# Designing a minibinder against a Streptomyces GerMN domain-containing protein

The target was a GerMN domain-containing protein from Streptomyces.

Target sequence: MRRPTALALLLAAALTACGIDDTGPDPAGPAASGMPRAHDRSAPAVHVYFYSATGLERVSRLYRGPDARQRAIDELVRGPDAAERARGLISFVPATGAGPTLTVDAHGTADLYLPPTWTPGRTALRQLVCTAADGSRTTKVRLHPPADGPPTTERCTR

Starting minibinder sequence: MSKLEKKILKSVEVYLKANNAQKLVKNLVSLYIASGESEEAFLKIVESIMSEYDSPFLKMVFKELKEEIKELNQ

Co-folded model of the target and the binder:
Amino acid sequence: MRRPTALALLLAAALTACGIDDTGPDPAGPAASGMPRAHDRSAPAVHVYFYSATGLERVSRLYRGPDARQRAIDELVRGPDAAERARGLISFVPATGAGPTLTVDAHGTADLYLPPTWTPGRTALRQLVCTAADGSRTTKVRLHPPADGPPTTERCTR
Amino acid sequence: MSKLEKKILKSVEVYLKANNAQKLVKNLVSLYIASGESEEAFLKIVESIMSEYDSPFLKMVFKELKEEIKELNQ
């Protein structure tokens, strides 16, 4: 009882102080890059899908601006941050300066356009589709291949 | 260690440290193509090298590498 309680109190105090990555732009306050605030409440966020050892895992990133669905794709391309990497999260999505383009129609169907030089495998495509669908298993994602060819209809699967 | 094995090892060390699974897979596929080895022979070399690390990251990379080489050869 002593050790777990004492350790928990020390960790809680340290974690309380962790809300101090203050250098980022506001309005969210200190830690646009920090994860504690983005997860804790109803703050505006986009959702990005990375792999852990147990499978596909959702990550939240603070974002209040326009085009949230495109921003989620941009955050996916940026990849896991340091804390997420320390937790064992990885990405198979290419990190390029020109990432996929996403548009969403009035029915909620997403059109995802892959860059011409991009040849992602099935594993990376699952990250993209789930991120484009905002985790919805029923949202249709029309995947437009990098080369000529008809789009395929995909849905987020886990 | 052969020249191919040294290149694979270097790629593993660089991208494991960088936590960059996508680049590791891409580079290993490029090494496979350049080597002229069979799929089976290449994957045995990679598996042997990666097994020294006891790394969940590398296990996920190896699984993806197998899938990508399989698709490449279809």

All structures and effects described here came from computation, and none was measured in an experiment.

## The surface around target I90 and F92

The first design changed the starting binder, the initial template, by F57->E. In the binder's fourth helix, F57 had rested against target I90. The variant underperformed badly in silico, and the model could not place it reliably on the target. Glutamate probably suited the site poorly because an isoleucine offers nothing to compensate a charge taken out of water.

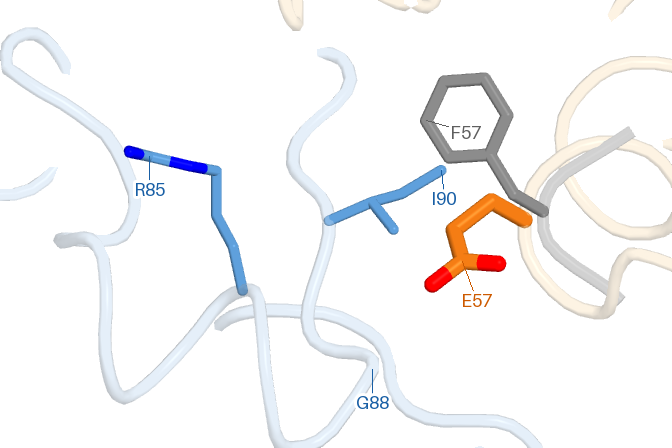
F57->E near target R85, G88 and I90, with the old side chain in gray, the new one in orange and target residues in blue. Each close-up shows one of several predicted models, with close polar atoms joined by dashes; a bond that most other predictions lack is treated as absent in the text.

A21->Y replaced a small residue in the binder's second helix that touched target I90 and F92. This design came out behind in the prediction. Tyrosine kept I90 but lost F92, and the binder shifted. Its Q22 gained a hydrogen bond to the target's V93 backbone and its F57 reached target S52 and A53, while N19, Q22 and M60 let go of target R85, P94 and S52, respectively. The ring was probably too large for the space.

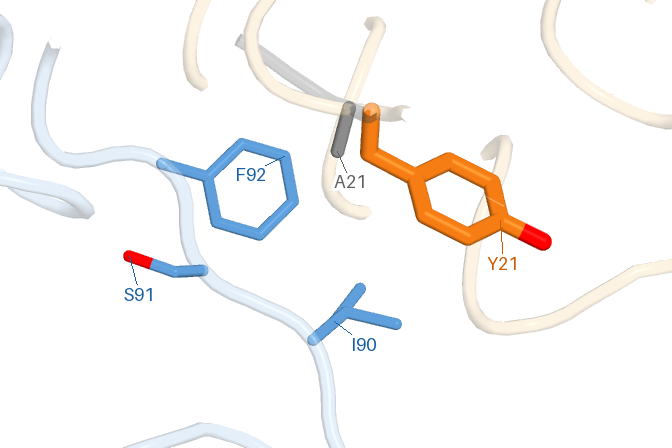
A21->Y beside target I90, S91 and F92.

A21->N put a smaller, polar side chain in place of the same alanine, against target I90 and F92. By the model, this binder was much less likely to bind, and no dependable complex emerged. Together with the tyrosine, it suggested a tight, nonpolar site, where an amide would add bulk and struggle to find hydrogen-bond partners.

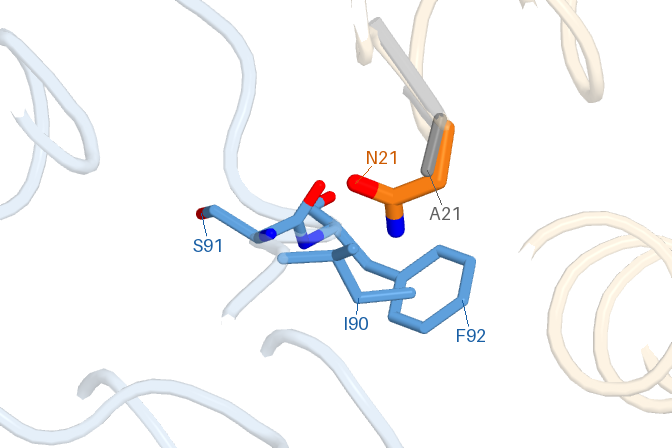
A21->N laid onto the template's pose, with target I90, S91 and F92.

N19->G removed a side chain in a binder loop that had leaned against target R85. The change was predicted to be neutral, and the template kept its asparagine. Glycine only brushed R85, so the original contact apparently contributed little, or glycine's freedom in the loop made up for its loss.

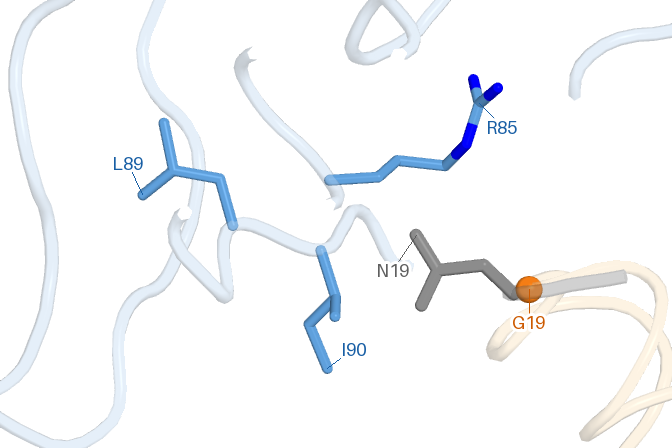
N19->G near target R85, L89 and I90.

M60->K altered a methionine in the binder's fourth helix that lay against target S52 and I90. The predicted effect was strongly negative, leaving no trustworthy arrangement of the two proteins. Lysine is about as long and flexible as methionine, so its positive charge, close to a nonpolar surface, was the likely difficulty.

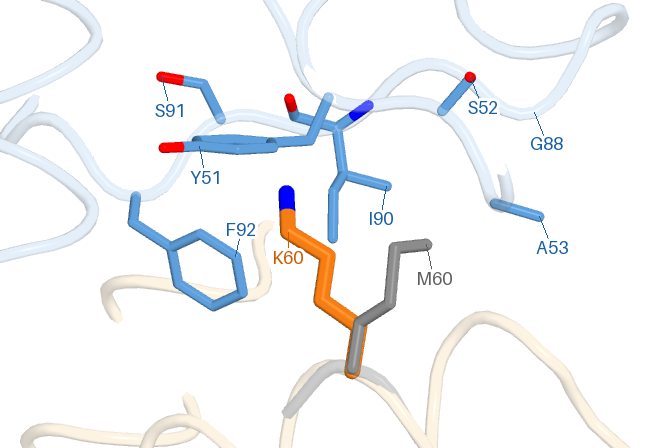
M60->K laid onto the template's pose, among target residues including S52, I90 and F92.

Q22->H/A34->K combined two changes in the binder's second helix. Q22 had lain along target F92, V93 and P94, whereas A34 had no consistent contact with the target. The pair outperformed the template in silico and became the new template.

Histidine kept the glutamine's partners, and K34 stayed clear of the target. Elsewhere, binder K26 gained a hydrogen bond to the backbone of target T119, and binder A21 lost I90. A flat imidazole may fit well beside phenylalanine and proline, but neither change was tried alone, so the credit could not be divided.

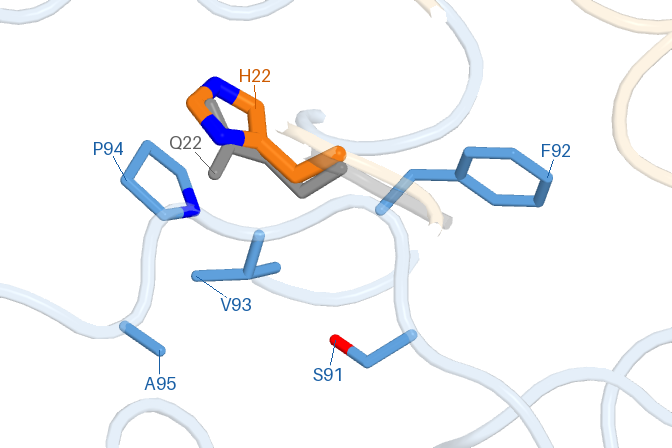
Q22->H alongside target S91, F92, V93, P94 and A95.

A21->E/K26->N replaced the binder alanine that still touched target F92 and the lysine that bonded to the target's T119 backbone. The design fell far behind in the prediction, with no credible docking position. A larger, charged residue at 21 would fit the earlier trouble at that site, though the shorter asparagine might also have failed to reach T119. The two effects could not be separated.

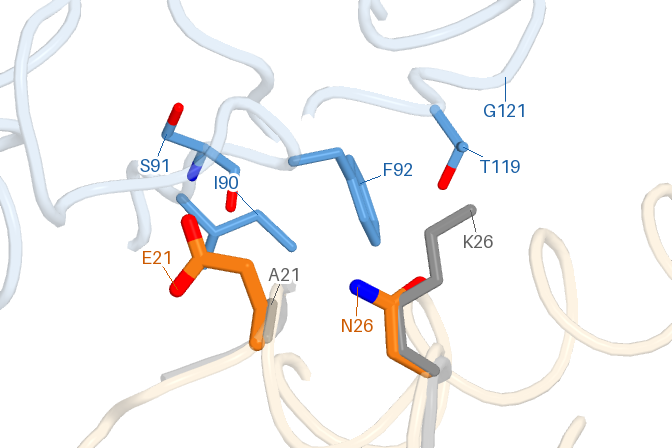
A21->E/K26->N laid onto the template's pose, with target I90, S91, F92, T119 and G121.

F57->M exchanged the binder's aromatic ring against target I90 for a flexible, nonpolar chain. This was predicted to be highly deleterious. Methionine still touched I90, while binder M60 lost target S52 and, along with binder V61, settled against target F92. Those contacts did not readily explain so large a drop. Since glutamate had also fared poorly, the position seemed to need phenylalanine's shape or rigidity as well as its hydrophobicity.

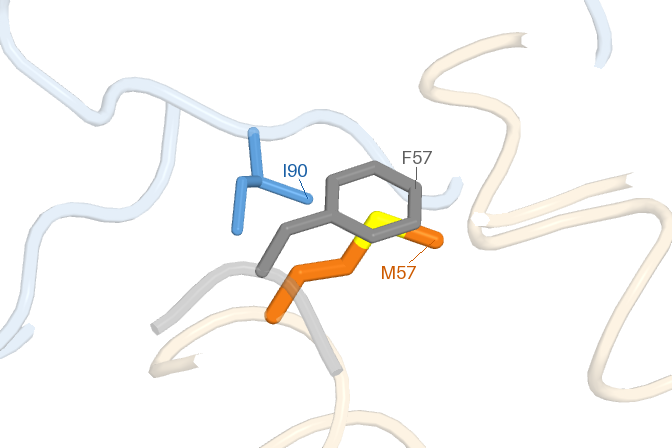
F57->M next to target I90.

## The edge at target R122

E71->D shortened an acidic residue near the end of the binder's fourth helix, where glutamate had lain against target R122 and formed a salt bridge with it. The predicted effect was positive, and D71 was carried into the template. Aspartate preserved the salt bridge without the additional packing. With one fewer rotatable bond, it may have held the arginine at a smaller cost in flexibility, although the contacts alone did not show why it did better.

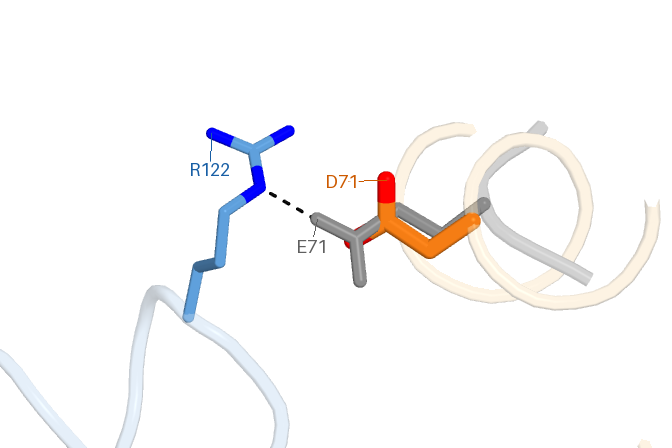
E71->D facing target R122.

D71->P then replaced that salt-bridging aspartate opposite target R122. The design underperformed by a wide margin in silico. Proline made no lasting contact with the target, and a hydrogen bond that the template had between binder H22 and the target's F92 backbone also disappeared. Besides removing the charge, proline probably disturbed the end of the helix, since it lacks the backbone NH that a helix relies on.

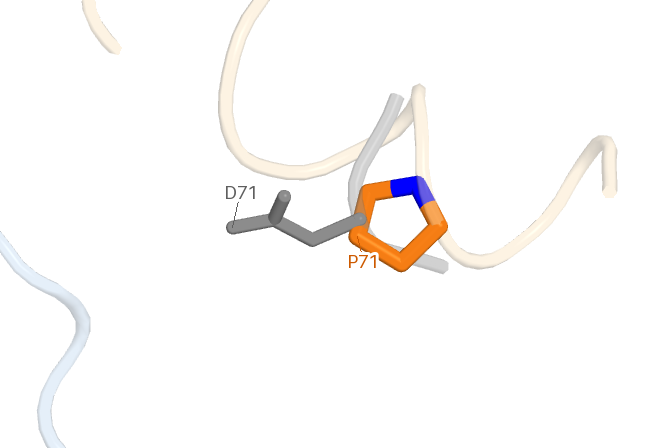
D71->P with the old binder laid onto the new pose, and no target residue near enough to be drawn.

E67->S/D71->A removed two acids from the binder's fourth helix. E67 by now only grazed target R122 and T123, while D71 held the salt bridge to R122. The resulting binder was less likely to bind, by the model. Neither new residue kept a regular contact with the target. The lost salt bridge was a plausible cause, but serine, a weak helix former, may have contributed. The drop was milder than with proline, consistent with proline imposing a backbone penalty of its own.

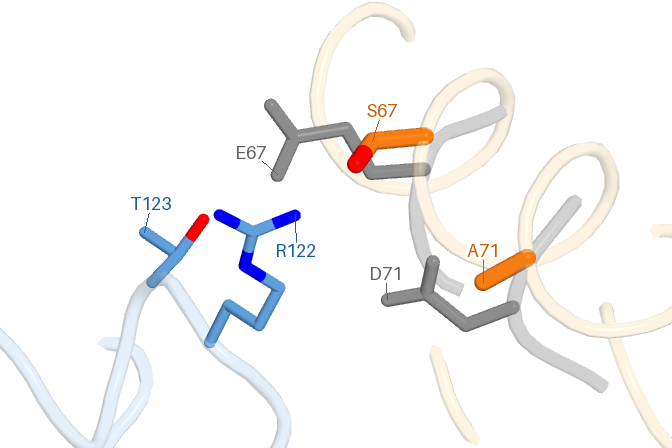
E67->S/D71->A opposite target R122 and T123.

## Along the binder's fourth helix

M60->F introduced an aromatic ring where the binder's methionine met target S52 and I90. It came out far behind in the prediction, and the model found no convincing complex. Phenylalanine is nonpolar, so the problem was more likely one of shape: a broad, rigid ring may not follow a surface that a slender chain can bend around.

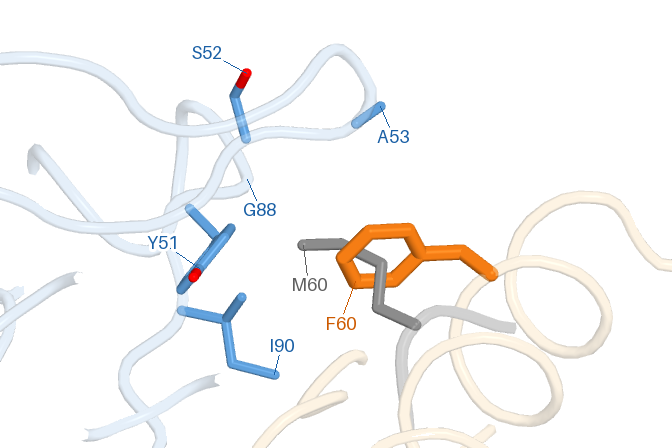
M60->F near target Y51, S52, A53, G88 and I90.

V61->A trimmed a binder residue that had only a glancing contact with target F92. The predicted effect was large and negative, and the binder's placement became uncertain. So faint a contact hardly accounted for this. Valine may instead have supported the binder's own core, or the neighboring side chains that face the target.

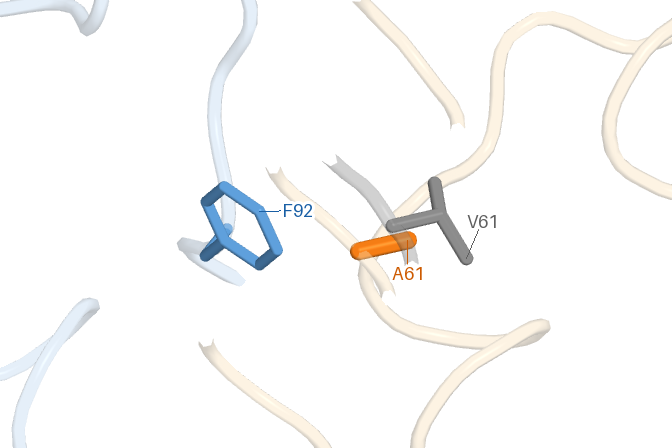
V61->A beside target F92.

E68->D shortened a binder glutamate that just reached target G121. The model judged this design much less likely to bind. Aspartate kept the marginal contact with G121, and binder M60 gained one with target F92, which left the result unexplained. Aspartate's lower helix propensity might matter more here than near the terminus, at 71.

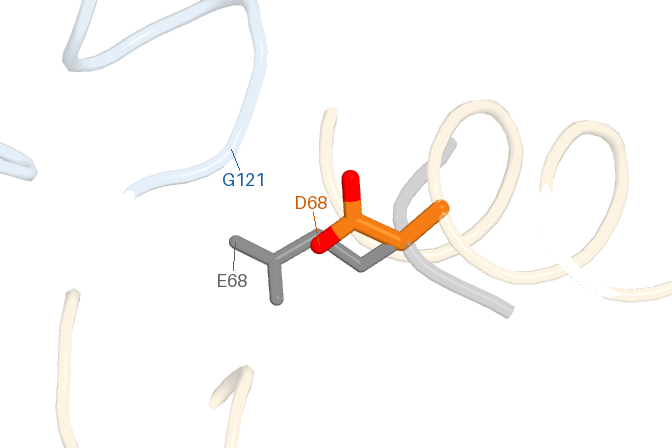
E68->D next to target G121.

M60->R placed a long, basic side chain at the binder's contact with target S52 and I90. The change was predicted to be severely deleterious, and it yielded no reliable model of the complex. As with lysine, a positive charge was probably hard to accommodate, and the wide guanidinium group may have added crowding.

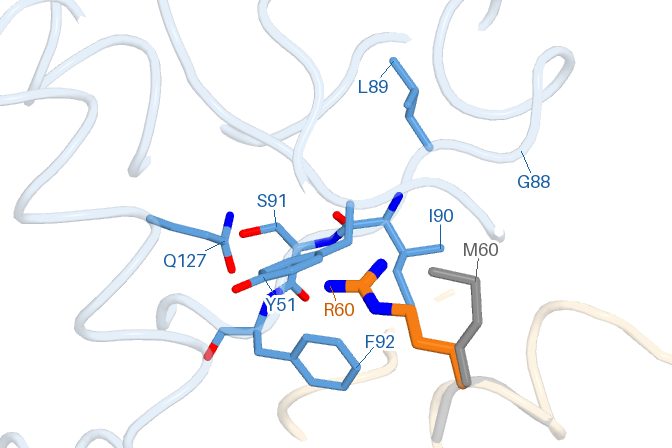
M60->R laid onto the template's pose, among target residues including Y51, I90, F92 and Q127.

E64->K/D71->G changed two acidic binder residues. E64 had nestled against target F92 and T123 and hydrogen-bonded to T123, while D71 paired with target R122. The design heavily underperformed the template in silico and could not be docked with any certainty. Lysine would bring a positive charge toward the arginine and probably lose the T123 bond, and glycine would remove the salt bridge and loosen the helix. Either or both could have been responsible.

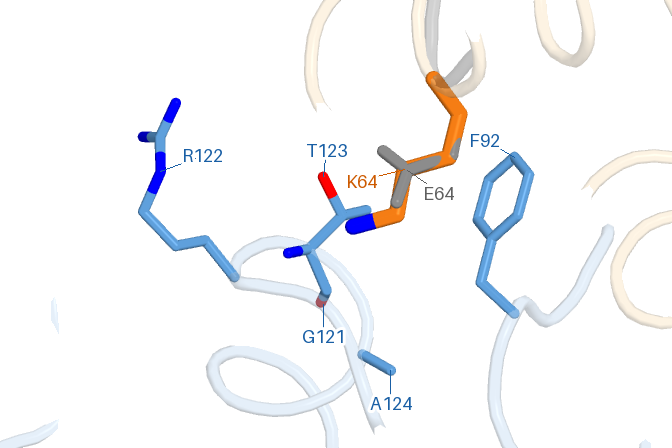
E64->K laid onto the template's pose, with target F92, G121, R122, T123 and A124.

E67->L put a nonpolar residue in place of the binder glutamate that skimmed target R122 and T123. This design came out ahead in the prediction and took over as the template. Leucine touched the same residues just as lightly, so no new contact explained the gain. It may have stabilized the helix or eased repulsion among the neighboring binder acids E64, E68 and D71. The result also suggested that the earlier E67->S/D71->A design had not suffered simply from losing the charge at 67.

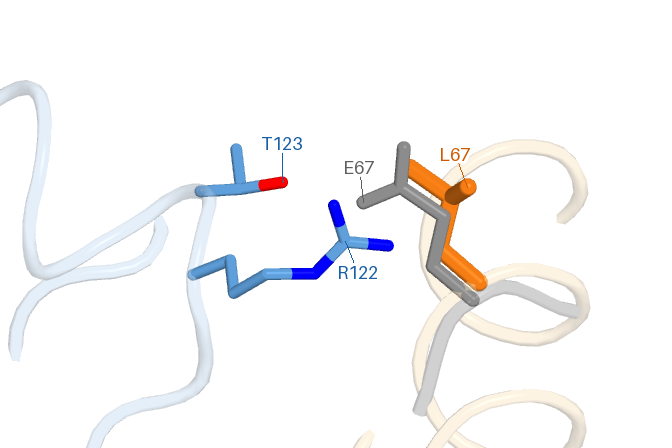
E67->L near target R122 and T123.

M60->N substituted a short, neutral amide for the binder methionine against target S52 and I90. The predicted effect was sharply negative, with no well-defined position for the binder. Asparagine was probably too short and polar to cover I90, and it is also a poor helix former. Avoiding charge and bulk was evidently not enough at this site.

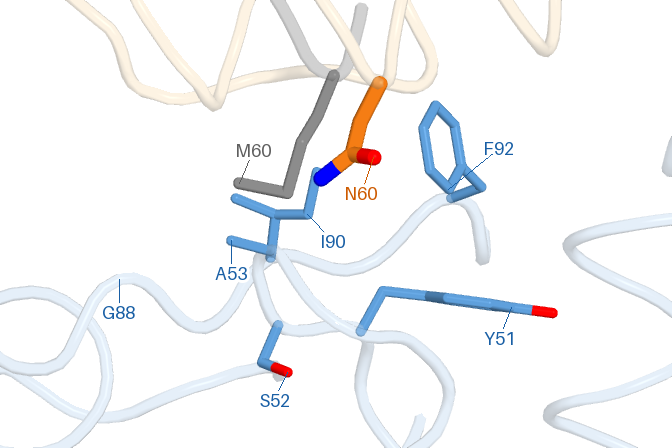
M60->N among target Y51, S52, A53, G88, I90 and F92.

M60->E brought a negative charge to that same contact with target S52 and I90. It underperformed in silico, though less severely than the other replacements at 60, and the template kept methionine. Glutamate still reached I90 and touched target A53 instead of S52, while binder E64 no longer lay snugly against target T123. Its methylene groups may have partly imitated methionine, and the nearby target surface may tolerate an acid better than a base.

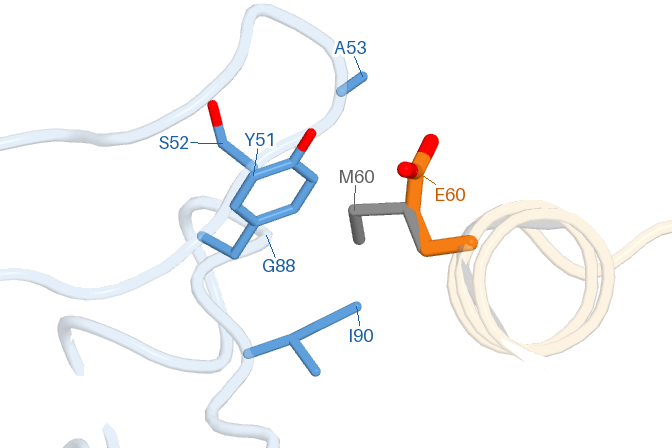
M60->E near target Y51, S52, A53, G88 and I90.

## What the target wants from a binder

The best design carried Q22->H/A34->K/E67->L/E71->D. It far outperformed the starting binder in silico, and its interface was modelled with confidence.

Final sequence: MSKLEKKILKSVEVYLKANNAHKLVKNLVSLYIKSGESEEAFLKIVESIMSEYDSPFLKMVFKELKLEIKDLNQ

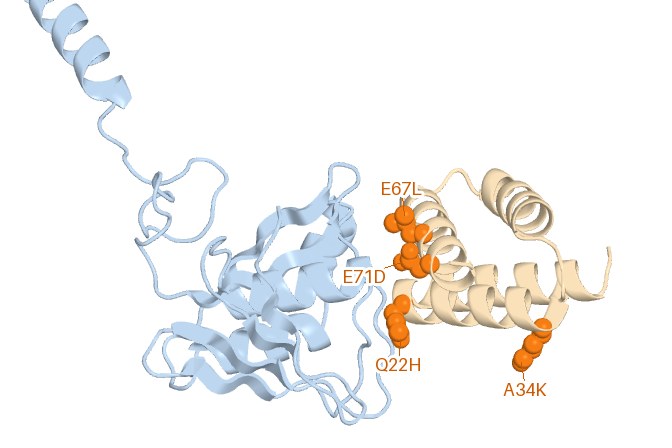
The final complex, with the target in pale blue, the binder in pale orange and the side chains that differ from the start as orange spheres.

The predictions favored close, shape-specific coverage of target I90 and F92. Against I90, the binder did best with phenylalanine at 57 and with slender, nonpolar methionine at 60, which also met target S52. Against F92, they favored a small alanine at binder position 21, accompanied by V25, which was never varied. Binder H22 lay along target F92, V93 and P94 and hydrogen-bonded to the F92 backbone, although its benefit was seen only together with K34.

Around this center, the favored design made polar contacts. Binder E64 hydrogen-bonded to target T123 and binder K26 to the target's T119 backbone, though neither was changed in isolation. Opposite target R122, the predictions favored an acid at binder position 71, with aspartate ahead of glutamate. At 67, leucine did better than glutamate, while the side chain of binder N19 appeared dispensable.

The predictions argued against added bulk or polarity at binder position 21, against charged or polar residues on I90, and against proline at 71. They also disfavored several seemingly conservative changes: F57->M, M60->F, V61->A and E68->D. Binder V61 and E68 had little contact with the target, yet both were worth keeping by the model.